Client: How does a binder grip a site that mixes acidic helices, aromatic side chains and a strand edge? The target is Immunity protein 22 from Bacillota: MKTYYVWIGTFEECDFEEYWDNETYENETELWKKGQRAKPGEDLKCGFCKEMGLEEFDKKDFWFSVRTSLCNTRELAKDYIADLDEFERKCKEKGILEGNVIWGVSVDDFPDLEPEACGSMAYVGEVEC

The starting design is a 63-residue minibinder: MRRLTRRERAAARGRAALRRYRRLQRFSPRVTVTVDLPSGSITLDSDDLDEIEAALDRFLAAQ

This is the structural model for those sequences.
């Protein structure tokens, strides 16, 4: 059983993909390292990397669940969160009622992450999955 | 532009979701996509894209 930082959000489909897609910034960074391009500006980072102050991240360390419609927090979390009653309570305390995206990353894998720095998604807390 | 039938709308949502799943799966293997229709939902979460497409086709045909 592991503890995860967990967020819930509401995104239009294209907005979600843009929030996570750091490929352009990472490609330009590699070209810069090879001496072939200028150092890329922060504006090329994906939304997540901008908000969290990251240069890159391995998407394999994250889990995501995306739905085509908004749903309540219990339904959104049901396949990932061990204690749904506790999770729903944490959500209500923060005024998080629904979303169409939930995602998480292991606290052990990212111990220095500042999860509240994410302004585009609502941070629920550290939860057991 | 003519109005789509319920079945045509469901099929369009299903095909869009399949394209989205294929794209997101390339970025992260730990992604799932759930398609919600008034009649029910289907979750796209298998590494076998042929199985996913067939399952989606069966789900849509039942709409």
């Amino acid at each position: 059983m592991k503890t995860y930082y967990v967020w819930i959000g509401t995104f239009e489909e294209c907005d979600f993909e843009e929030y996570w897609d750091n490929e352009t910034y990472e490609n330009e960074t590699e070209l810069w390292k090879k001496g072939q391009r200028a150092k890329p500006g922060e504006d090329l980072k994906c939304g997540f990397c901008k908000e969290m102050g990251l240069e890159e991240f391995d998407k394999k360390d994250f889990w995501f669940s995306v739905r085509t419609s908004l749903c309540n927090t219990r339904e959104l979390a049901k396949d990932y969160i061990a204690d749904l009653d506790e999770f729903e309570r944490k959500c209500k305390e923060k005024g998080i009622l629904e979303g169409n995206v939930i995602w998480g990353v292991s606290v052990d894998d990212f111990p220095d992450l500042e999860p509240e720095a994410c302004g585009s998604m609502a941070y629920v807390g550290e939860v057991e999955c | 532009m003519r109005r789509l039938t319920r079945r045509e709308r469901a099929a369009a949502r299903g095909r869009a979701a399949l394209r989205r799943y294929r794209r997101l799966q390339r970025f992260s293997p730990r992604v799932t996509v759930t398609v919600d229709l008034p009649s029910g939902s289907i979750t796209l979460d298998s590494d076998d894209l042929d199985e996913i497409e067939a399952a989606l086709d069966r789900f849509l045909a039942a709409q």

Consultant: Charged groups favor water, while aromatic rings favor burial, and a binder has to accommodate both. All structures and outcomes here are model predictions, not experimental findings. Each mutant is compared with the template, the best design so far, and substitutions are always in the binder.

Client: In the binder's helix, Arg23 forms a salt bridge with target Glu17, and Phe27 touches target Asp21 and Lys59. Any binding benefit from Arg23Lys + Phe27Asp?

Consultant: None. It's a predicted liability. No reliable bound arrangement emerges, so contacts can't explain it, though aspartate may be unwelcome on this acidic surface.

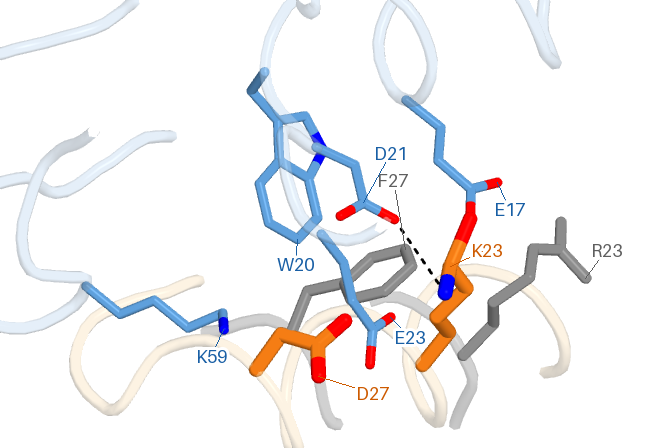
Phe27Asp + Arg23Lys near target Glu17, Asp21 and Lys59, with old side chains gray, new ones orange and target residues blue. Each close-up shows one of several predicted models, with close polar atoms joined by dashes; the description keeps to bonds found in a majority of the models.

Client: Strand residue Val35 grazes target Thr68. Should I expect Phe27Trp + Val35Leu to leave binding intact, or change it?

Consultant: Expect a change for the better; this becomes the template. Trp27 keeps the old contacts and adds target Trp20 and Phe62, while Leu35 still only grazes Thr68. The larger ring may help, but neither substitution is isolated.

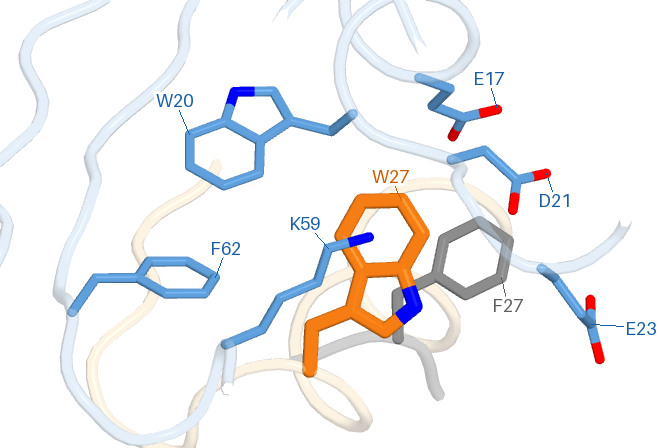
Phe27Trp beside target Trp20, Asp21, Lys59 and Phe62.

Client: Binder Asp36 pairs with target Arg67 and hydrogen-bonds to Thr68 and Ser69. With Asp36Glu, would the complex be more or less stable?

Consultant: Less stable, in the model. Glutamate keeps the salt bridge but loses the side-chain hydrogen bond to target Thr68, which may matter in this template.

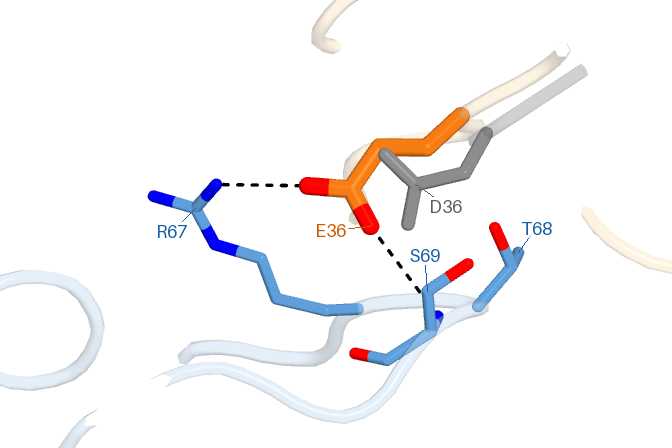
Asp36Glu beside target Arg67, Thr68 and Ser69.

Client: Binder Arg23 now touches target Glu17 and pairs with Asp21. Does Arg23Leu improve binding, or is it a liability?

Consultant: It greatly improves predicted binding and joins the template. Leu23 lies against target Glu17, Trp20 and Asp21. Binder Leu24 also reaches Trp20, and binder Arg19 pairs with Glu17. A compact nonpolar side chain probably lets the helix settle onto the aromatic patch.

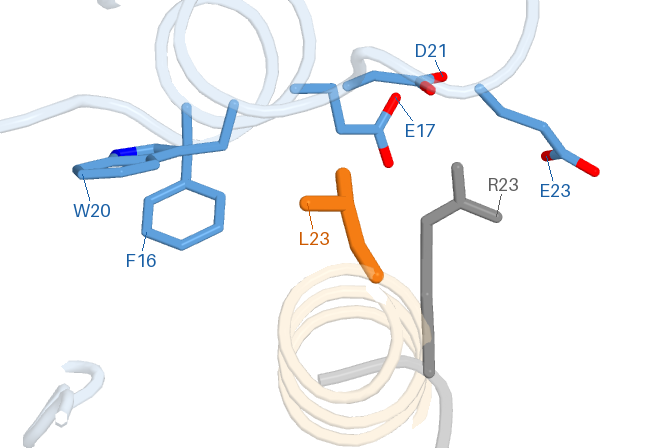
Arg23Leu with target Glu17, Trp20 and Asp21.

Client: Binder Asp36 still contacts target Arg67, Thr68 and Ser69. If Asp36Glu were the only difference from this new template, would binding remain the same?

Consultant: Yes, predicted binding is about the same, and Asp36 stays. Glutamate retains the salt bridge and backbone hydrogen bond. This template has no side-chain bond from position 36 to target Thr68 to lose, perhaps explaining the tolerance.

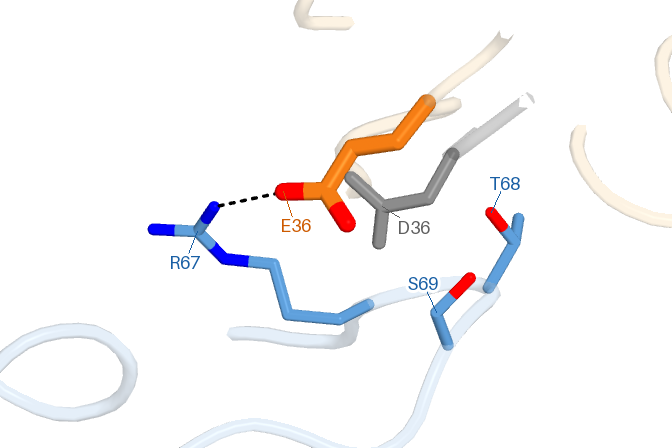
Asp36Glu with target Arg67, Thr68 and Ser69.

Client: Binder Arg30 contacts target Tyr4, Asp61 and Trp63 and pairs backbones with Phe64, which binder Val31 also touches. Any binding benefit from Arg30Lys + Val31Ser?

Consultant: None. It's a large predicted liability. Lys30 loses the hydrogen bonds to target Tyr4 and Phe64, gaining one to Tyr80. Ser31 still meets Phe64, but a small polar group probably covers that ring poorly.

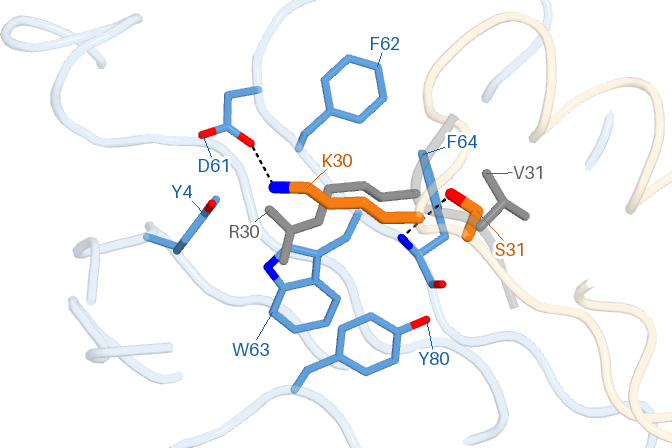
Arg30Lys + Val31Ser near target Tyr4, Asp61, Trp63 and Phe64.

Client: Binder Ala17 brushes target Thr68, Arg20 meets target Phe16 and the Arg67 backbone, and Arg26 pairs with target Glu23 and Glu26. Should I expect Ala17Glu + Arg20His + Arg26Trp to leave binding intact?

Consultant: No, expect a change much for the worse. The model cannot place the binder with confidence. Removing two arginines and adding an acid may spoil the charge match, though blame can't be assigned individually.

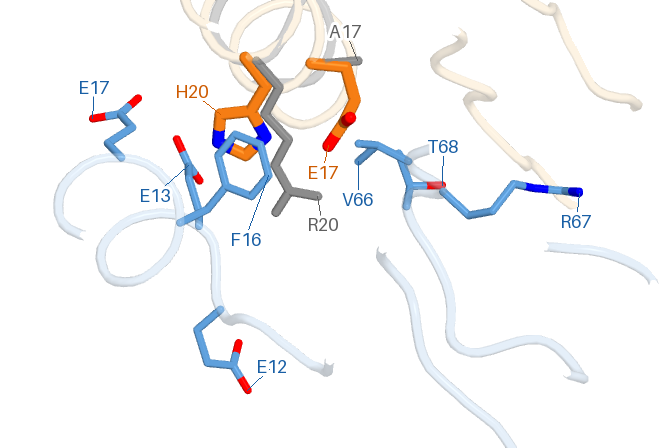
Arg20His + Ala17Glu near target Glu13, Phe16, Arg67 and Thr68.

Client: Binder Ala11 makes no lasting target contact. Would Ala11Glu make the complex more or less stable?

Consultant: About equally stable, by prediction, so the template stands. The glutamate finds no steady partner either, presumably because it lies outside the interface.

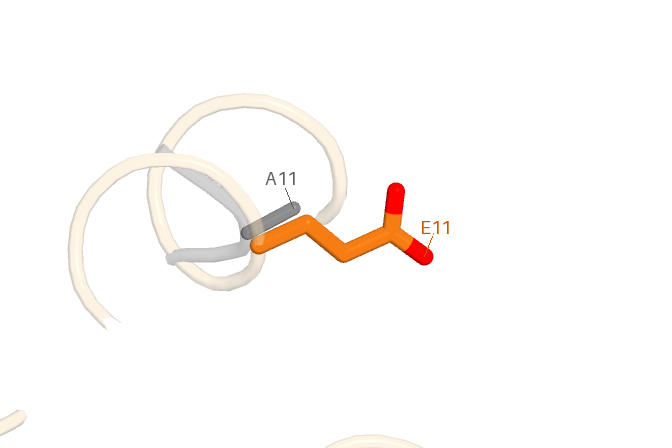
Ala11Glu, with no target residue close enough to draw.

Client: Binder Trp27 now nestles among target Trp20, Cys46, Phe48, Cys49, Phe57, Phe62 and Phe64, hydrogen-bonding to the Trp20 backbone. Does Trp27Phe improve binding, or is it a liability?

Consultant: It's a severe computed liability. Of those partners, Phe27 keeps only Phe57 and Phe62. It lacks the indole NH for that hydrogen bond and, in this setting, seems to fill the pocket poorly.

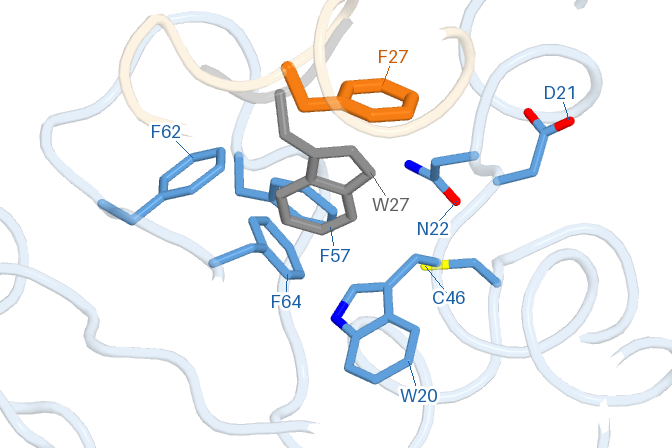
Trp27Phe amid target Trp20, Cys46, Phe57, Phe62 and Phe64.

Client: Back to binder Arg30, with its bonds to target Tyr4, Asp61 and Phe64. If Arg30Lys were the only difference, would binding remain the same?

Consultant: Yes, roughly, in the prediction; Arg30 stays. Lysine loses target Tyr4 but keeps the Asp61 salt bridge and Phe64 backbone pairing. That implicates Val31Ser, alone or in combination, in the earlier loss.

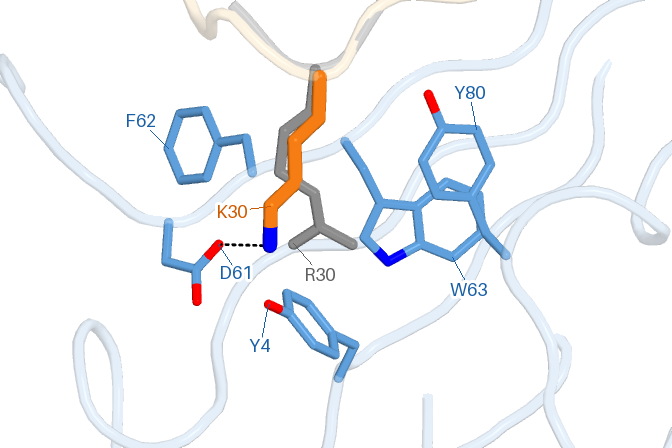
Arg30Lys beside target Tyr4, Asp61, Trp63 and Tyr80.

Client: Binder Arg13 skims target Thr68 and Ser69, while Arg20 still meets target Phe16 and Arg26 its glutamate partners. Any binding benefit from Arg13Asn + Arg20Phe + Arg26Asn?

Consultant: None. Predicted binding falls sharply, and the binder shifts. Asn13 bonds to the target Thr68 backbone, and Asn26 has no steady partner. Phe20 takes over target Phe16, Trp20 and Phe64 from binder Leu24. That displacement and the lost salt bridges may both contribute.

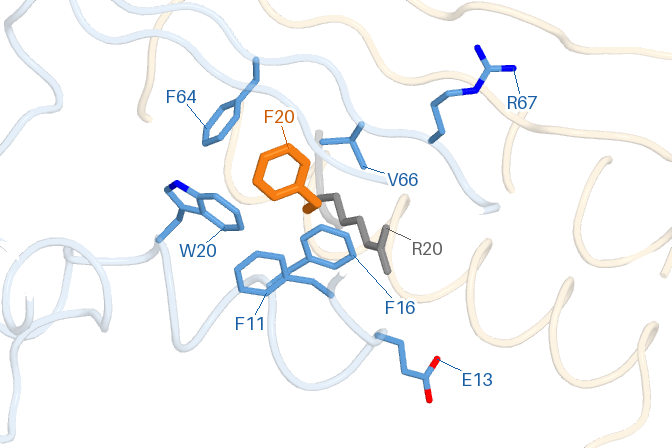
Arg20Phe with target Phe16, Trp20 and Phe64.

Client: Binder Leu35 rests against target Thr68. Should I expect Leu35Ser to leave binding intact, or change it?

Consultant: Expect a large change for the worse. Ser35 gains a hydrogen bond to Thr68, yet binder Ala16, Arg26 and Thr32 each lose an interaction. Leucine's bulk may brace the binder's strand and helix.

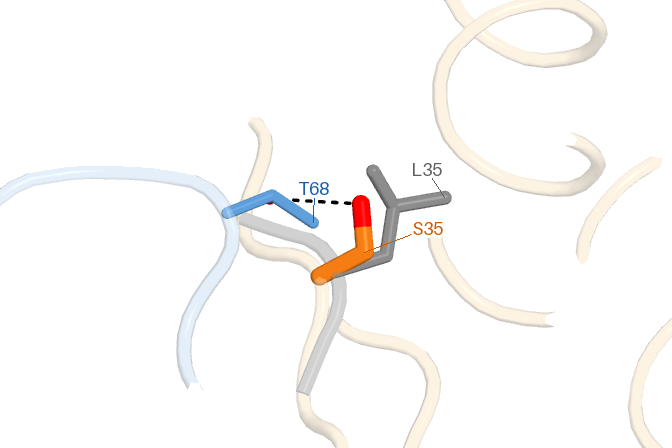
Leu35Ser beside target Thr68.

Client: Binder Leu24 sits against target Phe16, Trp20 and Phe64. With Leu24Ile, would the complex be more or less stable?

Consultant: Far less stable, as modelled. Ile24 misses target Trp20, and binder Trp27 loses its hydrogen bond and its contact with target Phe64. Branching nearer the backbone probably disturbs the helix's fit.

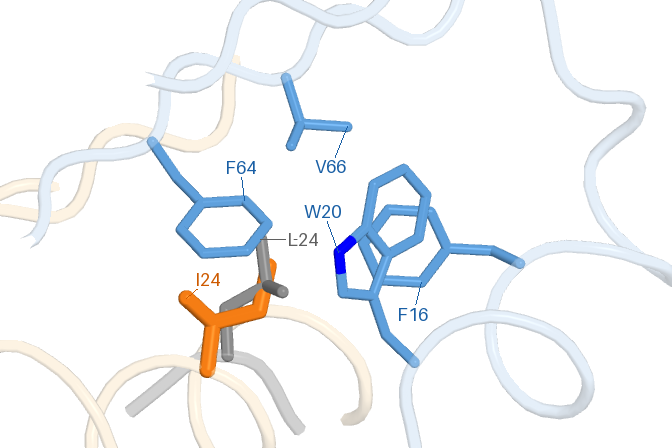
Leu24Ile among target Phe16, Trp20 and Phe64.

Client: Binder Trp27 fills its aromatic pocket, loop residue Pro29 has no steady partner, and Thr32 pairs backbones with target Phe64 and Val66 while contacting Ser65 and Tyr80. Does Trp27Phe + Pro29Glu + Thr32His improve binding, or is it a liability?

Consultant: It improves predicted binding, and all three enter the template. Phe27 reaches target Trp20, Phe48, Cys49, Phe57 and Phe64; Glu29 brushes target Lys59; His32 keeps the pairing and gains a hydrogen bond to target Asp79. Since Trp27Phe alone hurts, one or both companions apparently compensate.

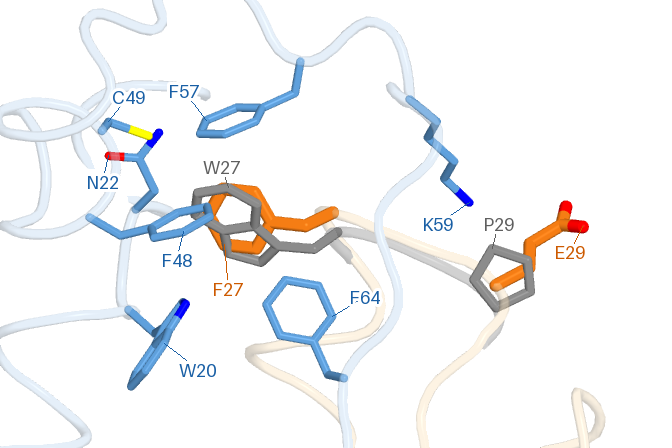
Trp27Phe + Pro29Glu near target Trp20, Phe48, Phe57 and Lys59.

Client: Binder Ala17 still grazes target Thr68, and Leu24 retains its aromatic partners. If Ala17Gln + Leu24Met were the only difference, would binding remain the same?

Consultant: No, it's predicted to decrease greatly. Gln17 leans on target Thr68 and Met24 adds target Phe62, but binder Phe27 loses target Trp20, and binder Arg19 and Arg26 lose salt bridges. Either substitution could be unsettling the helix.

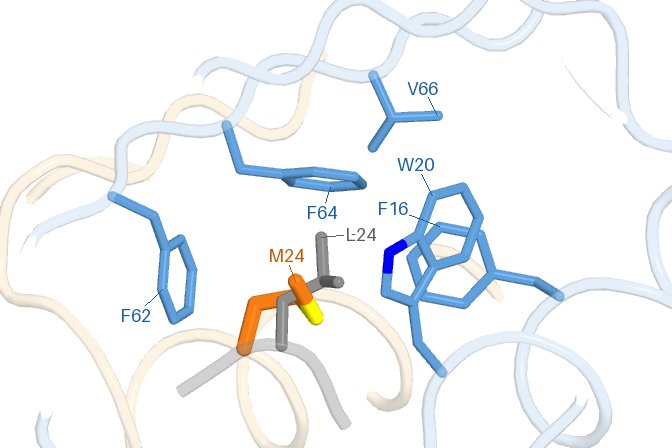
Leu24Met amid target Phe16, Trp20, Phe62 and Phe64.

Client: Binder Leu23 touches target Phe16, Glu17 and Asp21, and Phe27 occupies the pocket. Any binding benefit from Leu23Arg + Phe27Arg?

Consultant: None. It's a major predicted liability. Arg23 only skims target Cys14 and Glu17. Arg27 pairs with target Asp21 and Glu26 but abandons most of the pocket. These salt bridges seemingly cannot replace nonpolar burial.

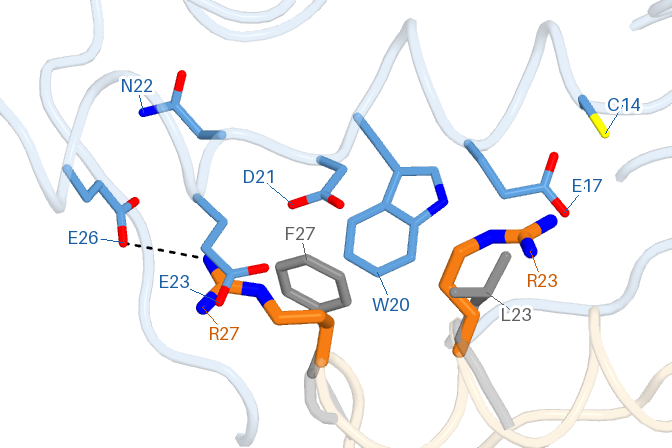
Phe27Arg + Leu23Arg near target Glu17, Trp20, Asp21 and Glu26, with the old binder laid onto the new pose.

Client: Binder Leu24 contacts target Phe16, Trp20 and Phe64 in this template too. Would Leu24Ile make this complex more or less stable?

Consultant: Much less stable, the model predicts. Ile24 again loses Trp20, and binder Phe27 loses target Phe48, suggesting that shape matters as well as hydrophobicity.

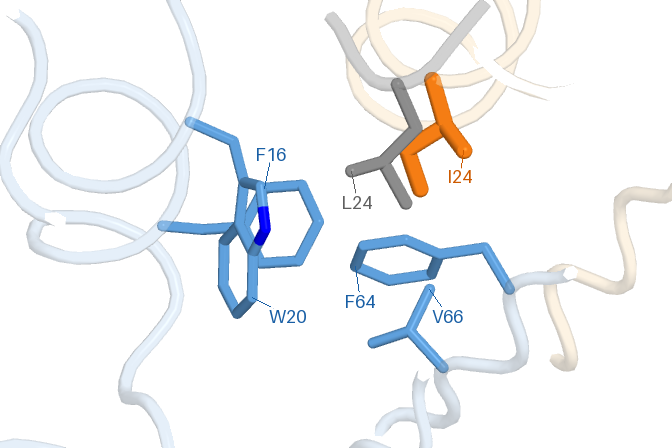
Leu24Ile with target Phe16, Trp20, Phe64 and Val66.

Client: Binder Arg20 lies against target Phe16. Would the complex be more or less stable with Arg20Ala?

Consultant: Far less stable, by prediction. There is no dependable bound structure to explain why, although arginine may both cover Phe16 and complement nearby acids.

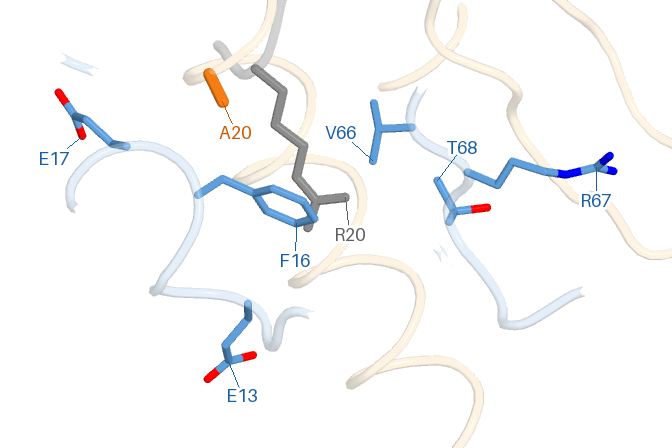
Arg20Ala near target Glu13, Phe16 and Glu17.

Client: Which design is best overall?

Consultant: The one with Arg23Leu + Pro29Glu + Thr32His + Val35Leu, with position 27 back at phenylalanine. Its interface is confidently modelled, and it is predicted to bind far better than the start: MRRLTRRERAAARGRAALRRYRLLQRFSERVHVTLDLPSGSITLDSDDLDEIEAALDRFLAAQ

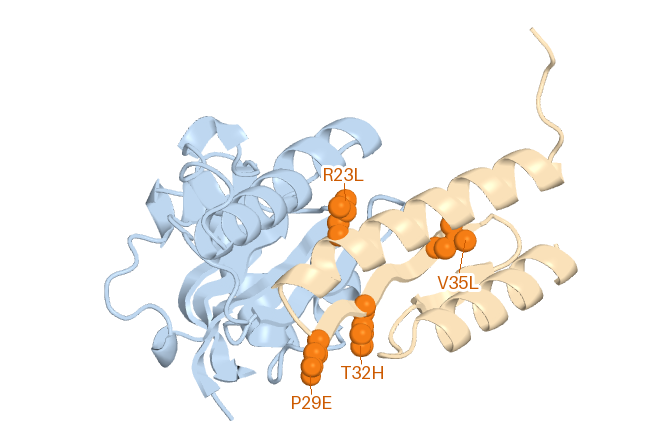
The final complex, with the target pale blue, the binder pale orange and side chains that differ from the start as orange spheres.

Client: So what does this target want from a binder?

Consultant: The predictions favor a helix that covers the target's aromatic patch with Leu23, Leu24 and an aromatic residue at 27: tryptophan, or phenylalanine when accompanied by Glu29 and His32. Around that center, they favor binder Arg20 against target Phe16, with Arg19 and Arg26 facing the target's acids.

They also favor a strand whose positions 30, 32 and 34 pair backbones with target Phe64, Val66 and Thr68. That strand carries arginine or lysine at 30 for target Asp61, His32 for target Asp79, nonpolar Val31 and Leu35, and Asp36 for target Arg67.

They argue against charge at 27, isoleucine at 24, alanine at 20 and serine at 35, and less directly against methionine at 24 and serine at 31. In these models, an extra polar contact is a poor trade if it disturbs the nonpolar fit.